# Side-chain changes in a minibinder against a Sporosarcina DUF3850 protein

This site asks a binder to cover greasy side chains and exposed backbone while accommodating the acidic groups around them. It lies on a DUF3850 domain-containing protein from Sporosarcina and spans a helical stretch, a loop and neighbouring strands. The starting design, a 78-residue minibinder, meets it with its second and third helices. All structures and binding outcomes here come from computation, not from experiment.

Target sequence: MDACKRCGRPLKDEKSIALGFGRTCMKKFEAEEAEFKHIQITIDDALRVHNLKIMPEYFKAVASKAKRFEIRKNDRDYKIGDGLLLREYKDDEYTGNEISAVITYMTDYAQKKGYVVMGIEVAA

Starting binder: DEFAFDAALRRAARASSERAFQRLVRRALLPLVRRYRRALRRGESGRTLAKLIKLITAYRRILKNPGAFSALRSFANQ

Backbone model:
């Protein structure tokens, strides 16, 4: 039995069976796809979040807010306002613990070439 | 607001399909991302920005996790 992928009603029309949608549902599906694409582009453009490995010692320091910075090779083109997802990494695997942060300040003063200091603030 | 996003997820959990669920979650995520951009422009505190990033990250994960709809739908139907 050929059924509409959107509503589940039986399809009898040859064109509808080939498409997998009734005529009204096809129009709704197309409108939903267009909206989906627009929303996804907007989301992708608005905020970058960089996934970074962090050793347990430094993870604890960041979690307690004793360590309010990260020093990294700038191979990601970090910008103030970008997010960081700091993922605890031990013995060649992720532990599952994570901290979300925002880059609030940046400088490369007195650093090795290609390295940056990022001031960060963490979510409690 | 955390309560506002919780309500949006509960509505999304009642979707008729995975596709509809994904759409509803993205629709809830869009104003949160716009709120974040506005907070940046206004120079709001890093604490506020970090909390927004945490919420955005949670929503992005729900979109990436193929089991999220099934789990949330099962819970919402109780």
């Amino acid at each position: 039995m050929d059924a509409c992928k959107r509503c589940g009603r039986p399809l009898k029309d040859e064109k509808s069976i080939a498409l997998g949608f009734g005529r009204t549902c096809m129009k709704k599906f197309e409108a939903e796809e267009a909206e989906f694409k627009h929303i996804q582009i907007t989301i992708d453009d608005a905020l970058r979040v960089h996934n970074l490995k962090i050793m347990p010692e430094y993870f604890k320091a960041v979690a307690s807010k004793a360590k309010r910075f990260e020093i990294r090779k700038n191979d990601r083109d970090y910008k103030i306002g970008d997010g960081l997802l700091l993922r605890e990494y031990k013995d060649d695997e992720y532990t599952g613990n994570e901290i979300s942060a925002v880059i609030t300040y940046m400088t490369d003063y007195a650093q090795k070439k290609g390295y940056v200091v990022m001031g960060i603030e963490v979510a409690a | 607001d955390e309560f506002a996003f919780d309500a949006a997820l509960r509505r999304a959990a009642r979707a008729s399909s995975e596709r509809a669920f994904q759409r509803l979650v993205r629709r809830a995520l869009l104003p949160l991302v716009r709120r974040y951009r506005r907070a940046l422009r206004r120079g709001e505190s890093g604490r506020t920005l970090a909390k927004l990033i945490k919420l955005i990250t949670a929503y992005r994960r729900i979109l990436k996790n193929p089991g999220a709809f099934s789990a949330l739908r099962s819970f919402a139907n109780q």

Each step changes the binder and is compared with the parent, the best design up to that point.

Step 1. R19M with L29R is predicted to be strongly deleterious. In the parent, Arg19 forms a salt bridge with target Glu33, and Leu29 rests on target Ile43. The variant has no reliable pose, so any explanation is inference: methionine cannot pair with the acid, and arginine brings charge to a nonpolar contact.

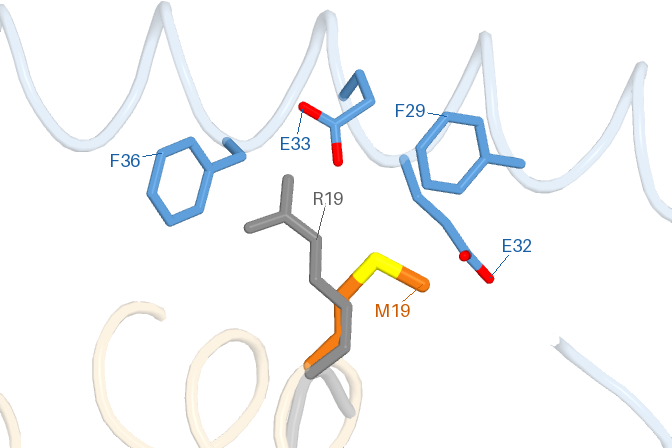
R19M laid onto the parent's pose near target Glu33 and Phe36, with the old side chain gray, the new one orange and target residues blue. The close-ups each come from a single predicted structure, whose polar contacts are dashed; the text counts only contacts that most of the models share.

Step 2. The pair A50G and R60Q is also predicted to be strongly deleterious. Ala50 sits against target Val122 and Ala123, whereas glycine only grazes Val102 and Ala123. Gln60 loses arginine's hydrogen bond to the target's Leu47 backbone and merely brushes Ile43 and Val49. Either loss could loosen helix 3.

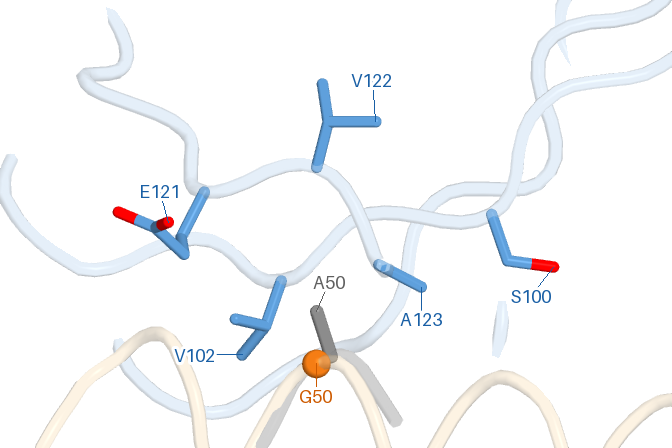
A50G beside target Val102, Val122 and Ala123.

Step 3. Combining R27E and A50E gives a large predicted deleterious effect. No dependable pose emerges. Glu27 would repel target Glu35, which Arg27 pairs with, and Glu50 would push a carboxylate into alanine's nonpolar seat. Both are plausible causes.

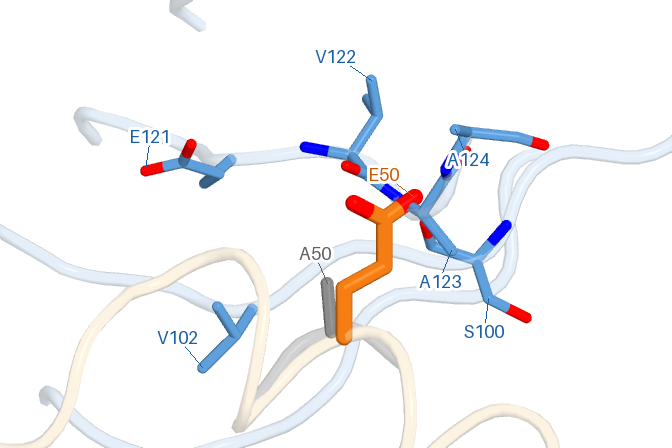
A50E laid onto the parent's pose near target Glu121, Val122 and Ala123.

Step 4. R37L and L49H together are predicted to be severely deleterious. The model cannot place this variant with confidence. Leucine's side chain cannot reproduce the hydrogen bond from Arg37 to the target's Ala46 backbone, and polar histidine may be a poor substitute for Leu49 against target Val102.

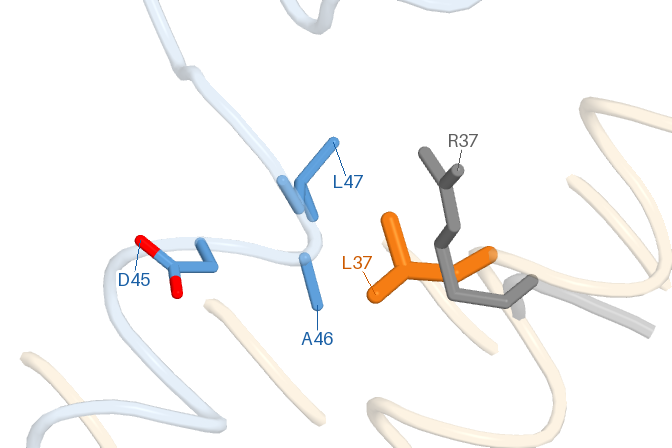
R37L laid onto the parent's pose near target Asp45, Ala46 and Leu47.

Step 5. For K51F with I53K, the predicted effect is strongly deleterious. Again the pose is uncertain. Lys51 hardly reaches target Ala123, while Ile53 nestles among target Leu47, Gly83 and Val102. Burying a charge there is the likelier problem, though the changes are not separated.

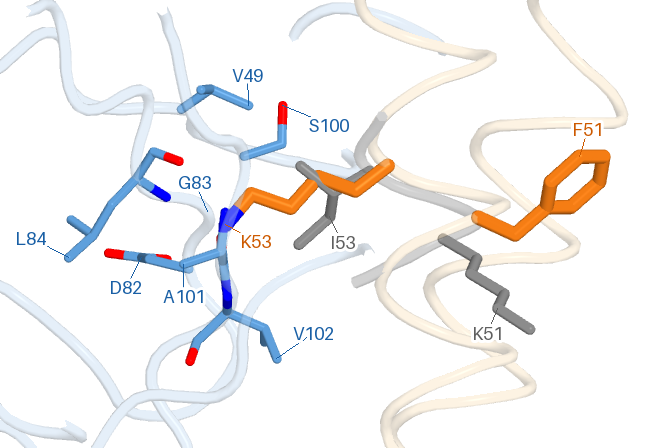
I53K and K51F laid onto the parent's pose near target Val49, Gly83 and Val102.

Step 6. A50S plus K54L is predicted to be highly deleterious. Ser50 keeps target Ala123 but trades Val122 for Glu121. Leu54 also keeps Ala123 but loses lysine's contact with target Ser100. Every replacement of Ala50 so far accompanies a large drop, suggesting that a methyl group suits this spot, although each comes with a second change.

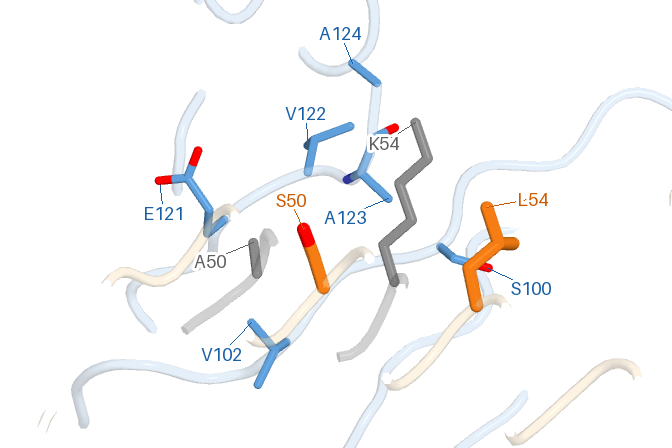
A50S and K54L beside target Ser100, Glu121, Val122 and Ala123.

Step 7. R26M with L30Q is predicted to be beneficial. Arg26 lies on target Phe36 and hydrogen-bonds to Gln40; methionine gives up that bond but packs against Phe36, Ile39 and Gln40. Gln30 retains leucine's contact with target Ile39 and drops Thr42. Elsewhere, binder Arg23 gains a salt bridge with target Glu33, while binder Ile53 loses Leu47 and Val102. A flexible, uncharged side chain may suit the greasy helix face, but the credit belongs to the pair. Both changes enter the parent.

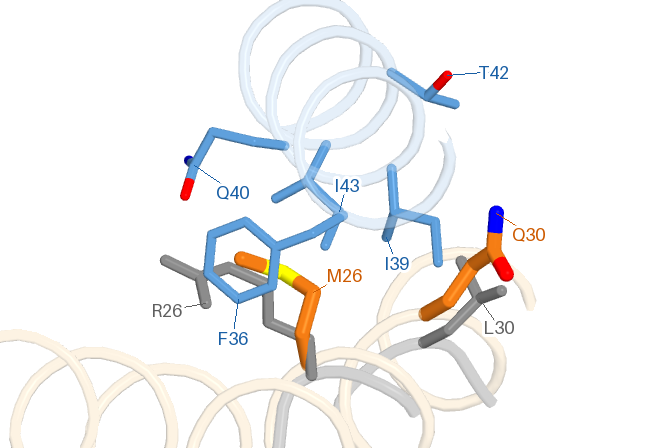
R26M and L30Q against target Phe36, Ile39, Gln40 and Thr42.

Step 8. Introducing L49I and T57V is predicted to be beneficial. Ile49 stays on target Val102. Valine replaces threonine's hydroxyl with a methyl, and its contact moves from target Leu85 to Val49. Along helix 3, Ala50 gains target Ala101, Lys51 settles on Ala123 and Ile53 recovers Val102, which suggests closer seating against the strands. Both changes are carried forward.

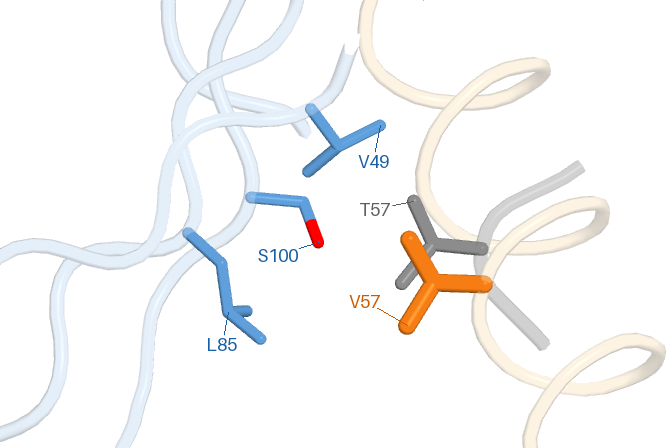
T57V near target Val49, Leu85 and Ser100.

Step 9. A strongly deleterious effect is predicted for L40R with I53V. Arg40 keeps leucine's contact with target Gly81 and forms a salt bridge with Asp82, but approaches the like charge of target Arg48. The smaller Val53 keeps target Val102 and exchanges Gly83 for Leu47. The pose shifts, and binder Arg37 and Arg47 lose hydrogen bonds involving backbone. New salt bridges apparently do not pay for the rearrangement.

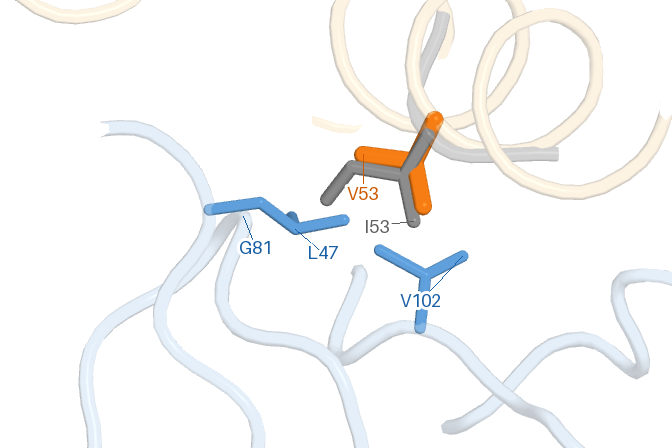
I53V near target Leu47, Gly81 and Val102, with the parent laid onto the new pose.

Step 10. Q22R with I49L is predicted to be deleterious. Both positions keep their target partners, Phe36 and Val102 respectively, so the direct contacts do not explain the result. Further away, binder Arg19 leaves target Phe36 for Phe29 and Glu32, and binder Arg47 loses its backbone hydrogen bond to Glu121.

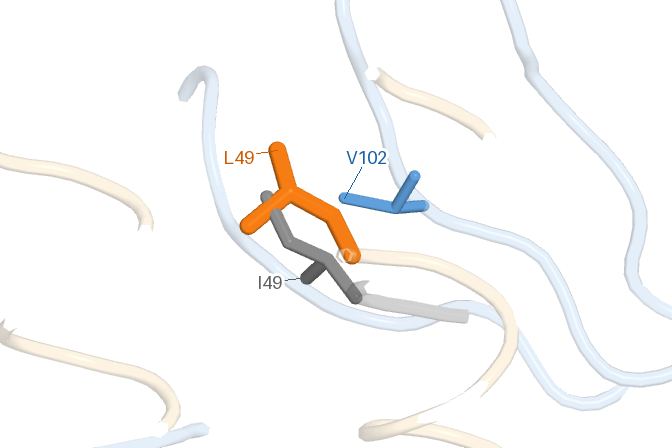
I49L beside target Val102.

Step 11. Pairing Q22R with L40R is predicted to be strongly deleterious. Unlike glutamine on target Phe36, Arg22 finds no lasting partner. Arg40 stays on target Gly81 and bonds to the Ile80 backbone, while binder Arg37 again loses its bond to Ala46. Both variants containing L40R fare badly, hinting that a long, charged side chain disturbs this end of helix 2.

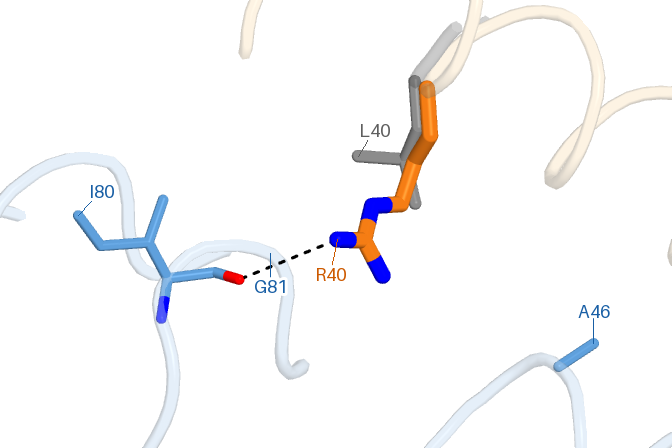
L40R near target Ala46, Ile80 and Gly81.

Step 12. The changes G46I and R47Y are predicted to be strongly deleterious. In the parent, the backbones of Gly46 and Arg47 hydrogen-bond to target Glu121. Ile46 instead leans on target Ile80 and Thr104, and Tyr47 makes no stable contact. Binder Ile49 and Ala50 lose strand contacts too. Added bulk may pry the start of helix 3 away, outweighing any relief from removing the positive charge near target Lys65.

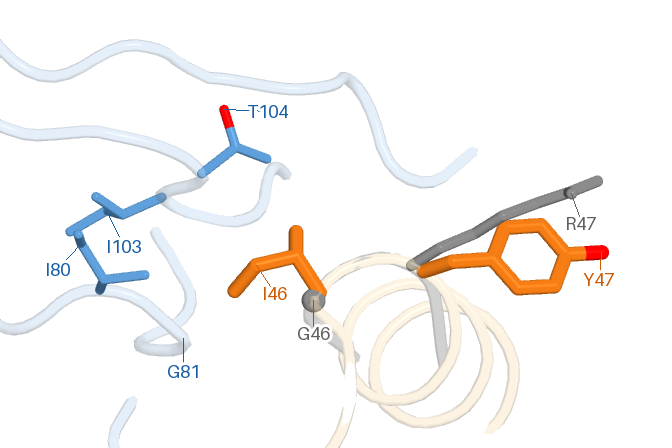
G46I and R47Y near target Ile80, Ile103 and Thr104, with the parent laid onto the new pose.

Step 13. I49L with I53L is predicted to be neutral, and the parent stays. Leu49 still meets target Val102, while Leu53 adds Ser100 and Ala101 to isoleucine's Gly83 and Val102. Binder Ala50 loses Ala101, and Arg47 loses its bond to Glu121. These positions seem to accept a reshaped hydrocarbon of equal size. That casts suspicion on Q22R in step 10, unless I53L compensates here.

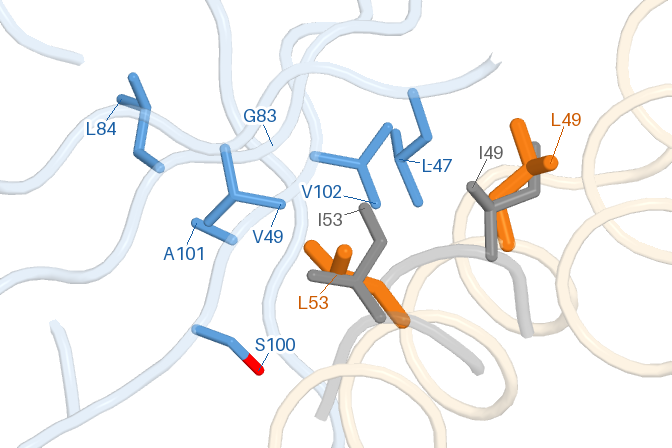
I53L and I49L against target Gly83, Ser100, Ala101 and Val102.

Step 14. The prediction for L29M with L40P is deleterious. Methionine preserves leucine's contact with target Ile43, but proline no longer holds target Gly81. Binder Arg37 loses its bond to Ala46, and binder Arg60 loses the salt bridge it makes with Asp44 in the parent. Proline may distort the end of helix 2, though L29M is not cleared.

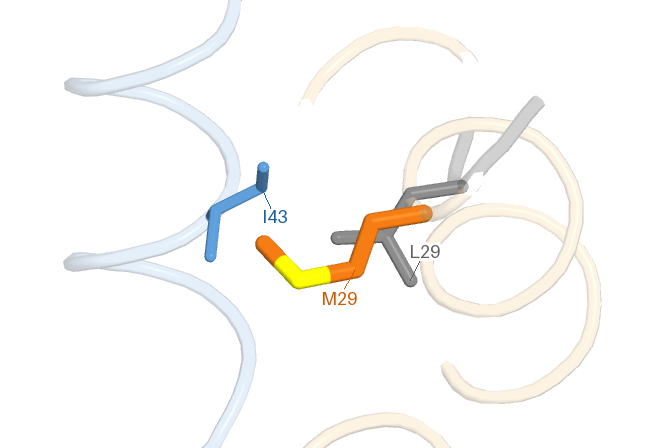
L29M beside target Ile43.

Step 15. R37S with K54R is predicted to be neutral and is not adopted. Serine gives up arginine's hydrogen bond and scarcely contacts target Ala46. Arg54 matches lysine's packing on target Ser100 and Ala123, and binder Ile53 regains Leu47. The Arg37 bond therefore looks dispensable in this combination, so its loss alone may not explain steps 4, 9, 11 and 14.

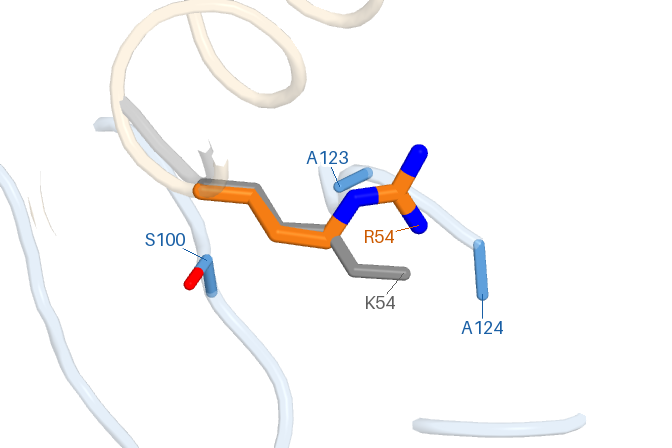
K54R near target Ser100, Ala123 and Ala124.

Step 16. R60Y with R61Y is predicted to be severely deleterious. The variant yields no trustworthy pose. In the parent, Arg60 engages target Asp44 and the Leu47 backbone, while Arg61 pairs with target Glu98 despite nearby Arg87. Tyrosines cannot supply those salt bridges and may be too rigid to fit.

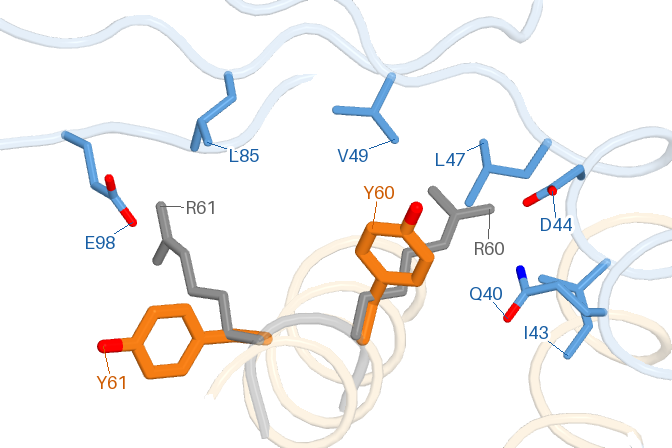
R60Y and R61Y laid onto the parent's pose near target Asp44, Leu47 and Glu98.

The best design overall comes from step 8 and carries R26M, L30Q, L49I and T57V. Its modelled interface is confident, and it is predicted to be far better than the start.

Final binder: DEFAFDAALRRAARASSERAFQRLVMRALQPLVRRYRRALRRGESGRTIAKLIKLIVAYRRILKNPGAFSALRSFANQ

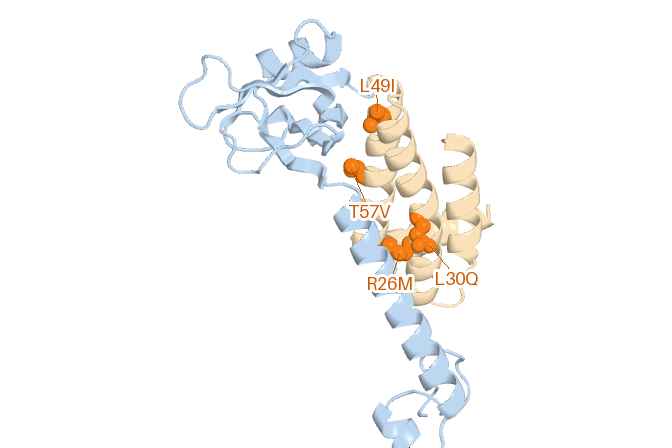
The final complex, with the target pale blue, the binder pale orange and the side chains that differ from the start as orange spheres.

Because every step combines changes, preferences at single positions remain inferences. The predictions favor a nonpolar core. On binder helix 2, Met26 and Leu29, flanked by Gln30, cover target Phe36, Ile39 and Ile43, and Leu40 covers Gly81. On helix 3, isoleucine or leucine at 49 and 53 meets target Val102, and Val57 meets Val49. Close to the target's C-terminal strand, the predictions favor small residues, Gly46 and Ala50, with a long lysine or arginine at 54.

Around this core they favor keeping binder Arg19, Arg23 and Arg27 opposite target Glu32, Glu33 and Glu35, and Arg60 and Arg61 opposite Asp44 and Glu98. Position 37 appears more forgiving. They disfavor charge at binder positions 29, 40, 50 and 53, arginine at 22, proline at 40, bulk at the start of helix 3, and removing the arginines that face the target's acids.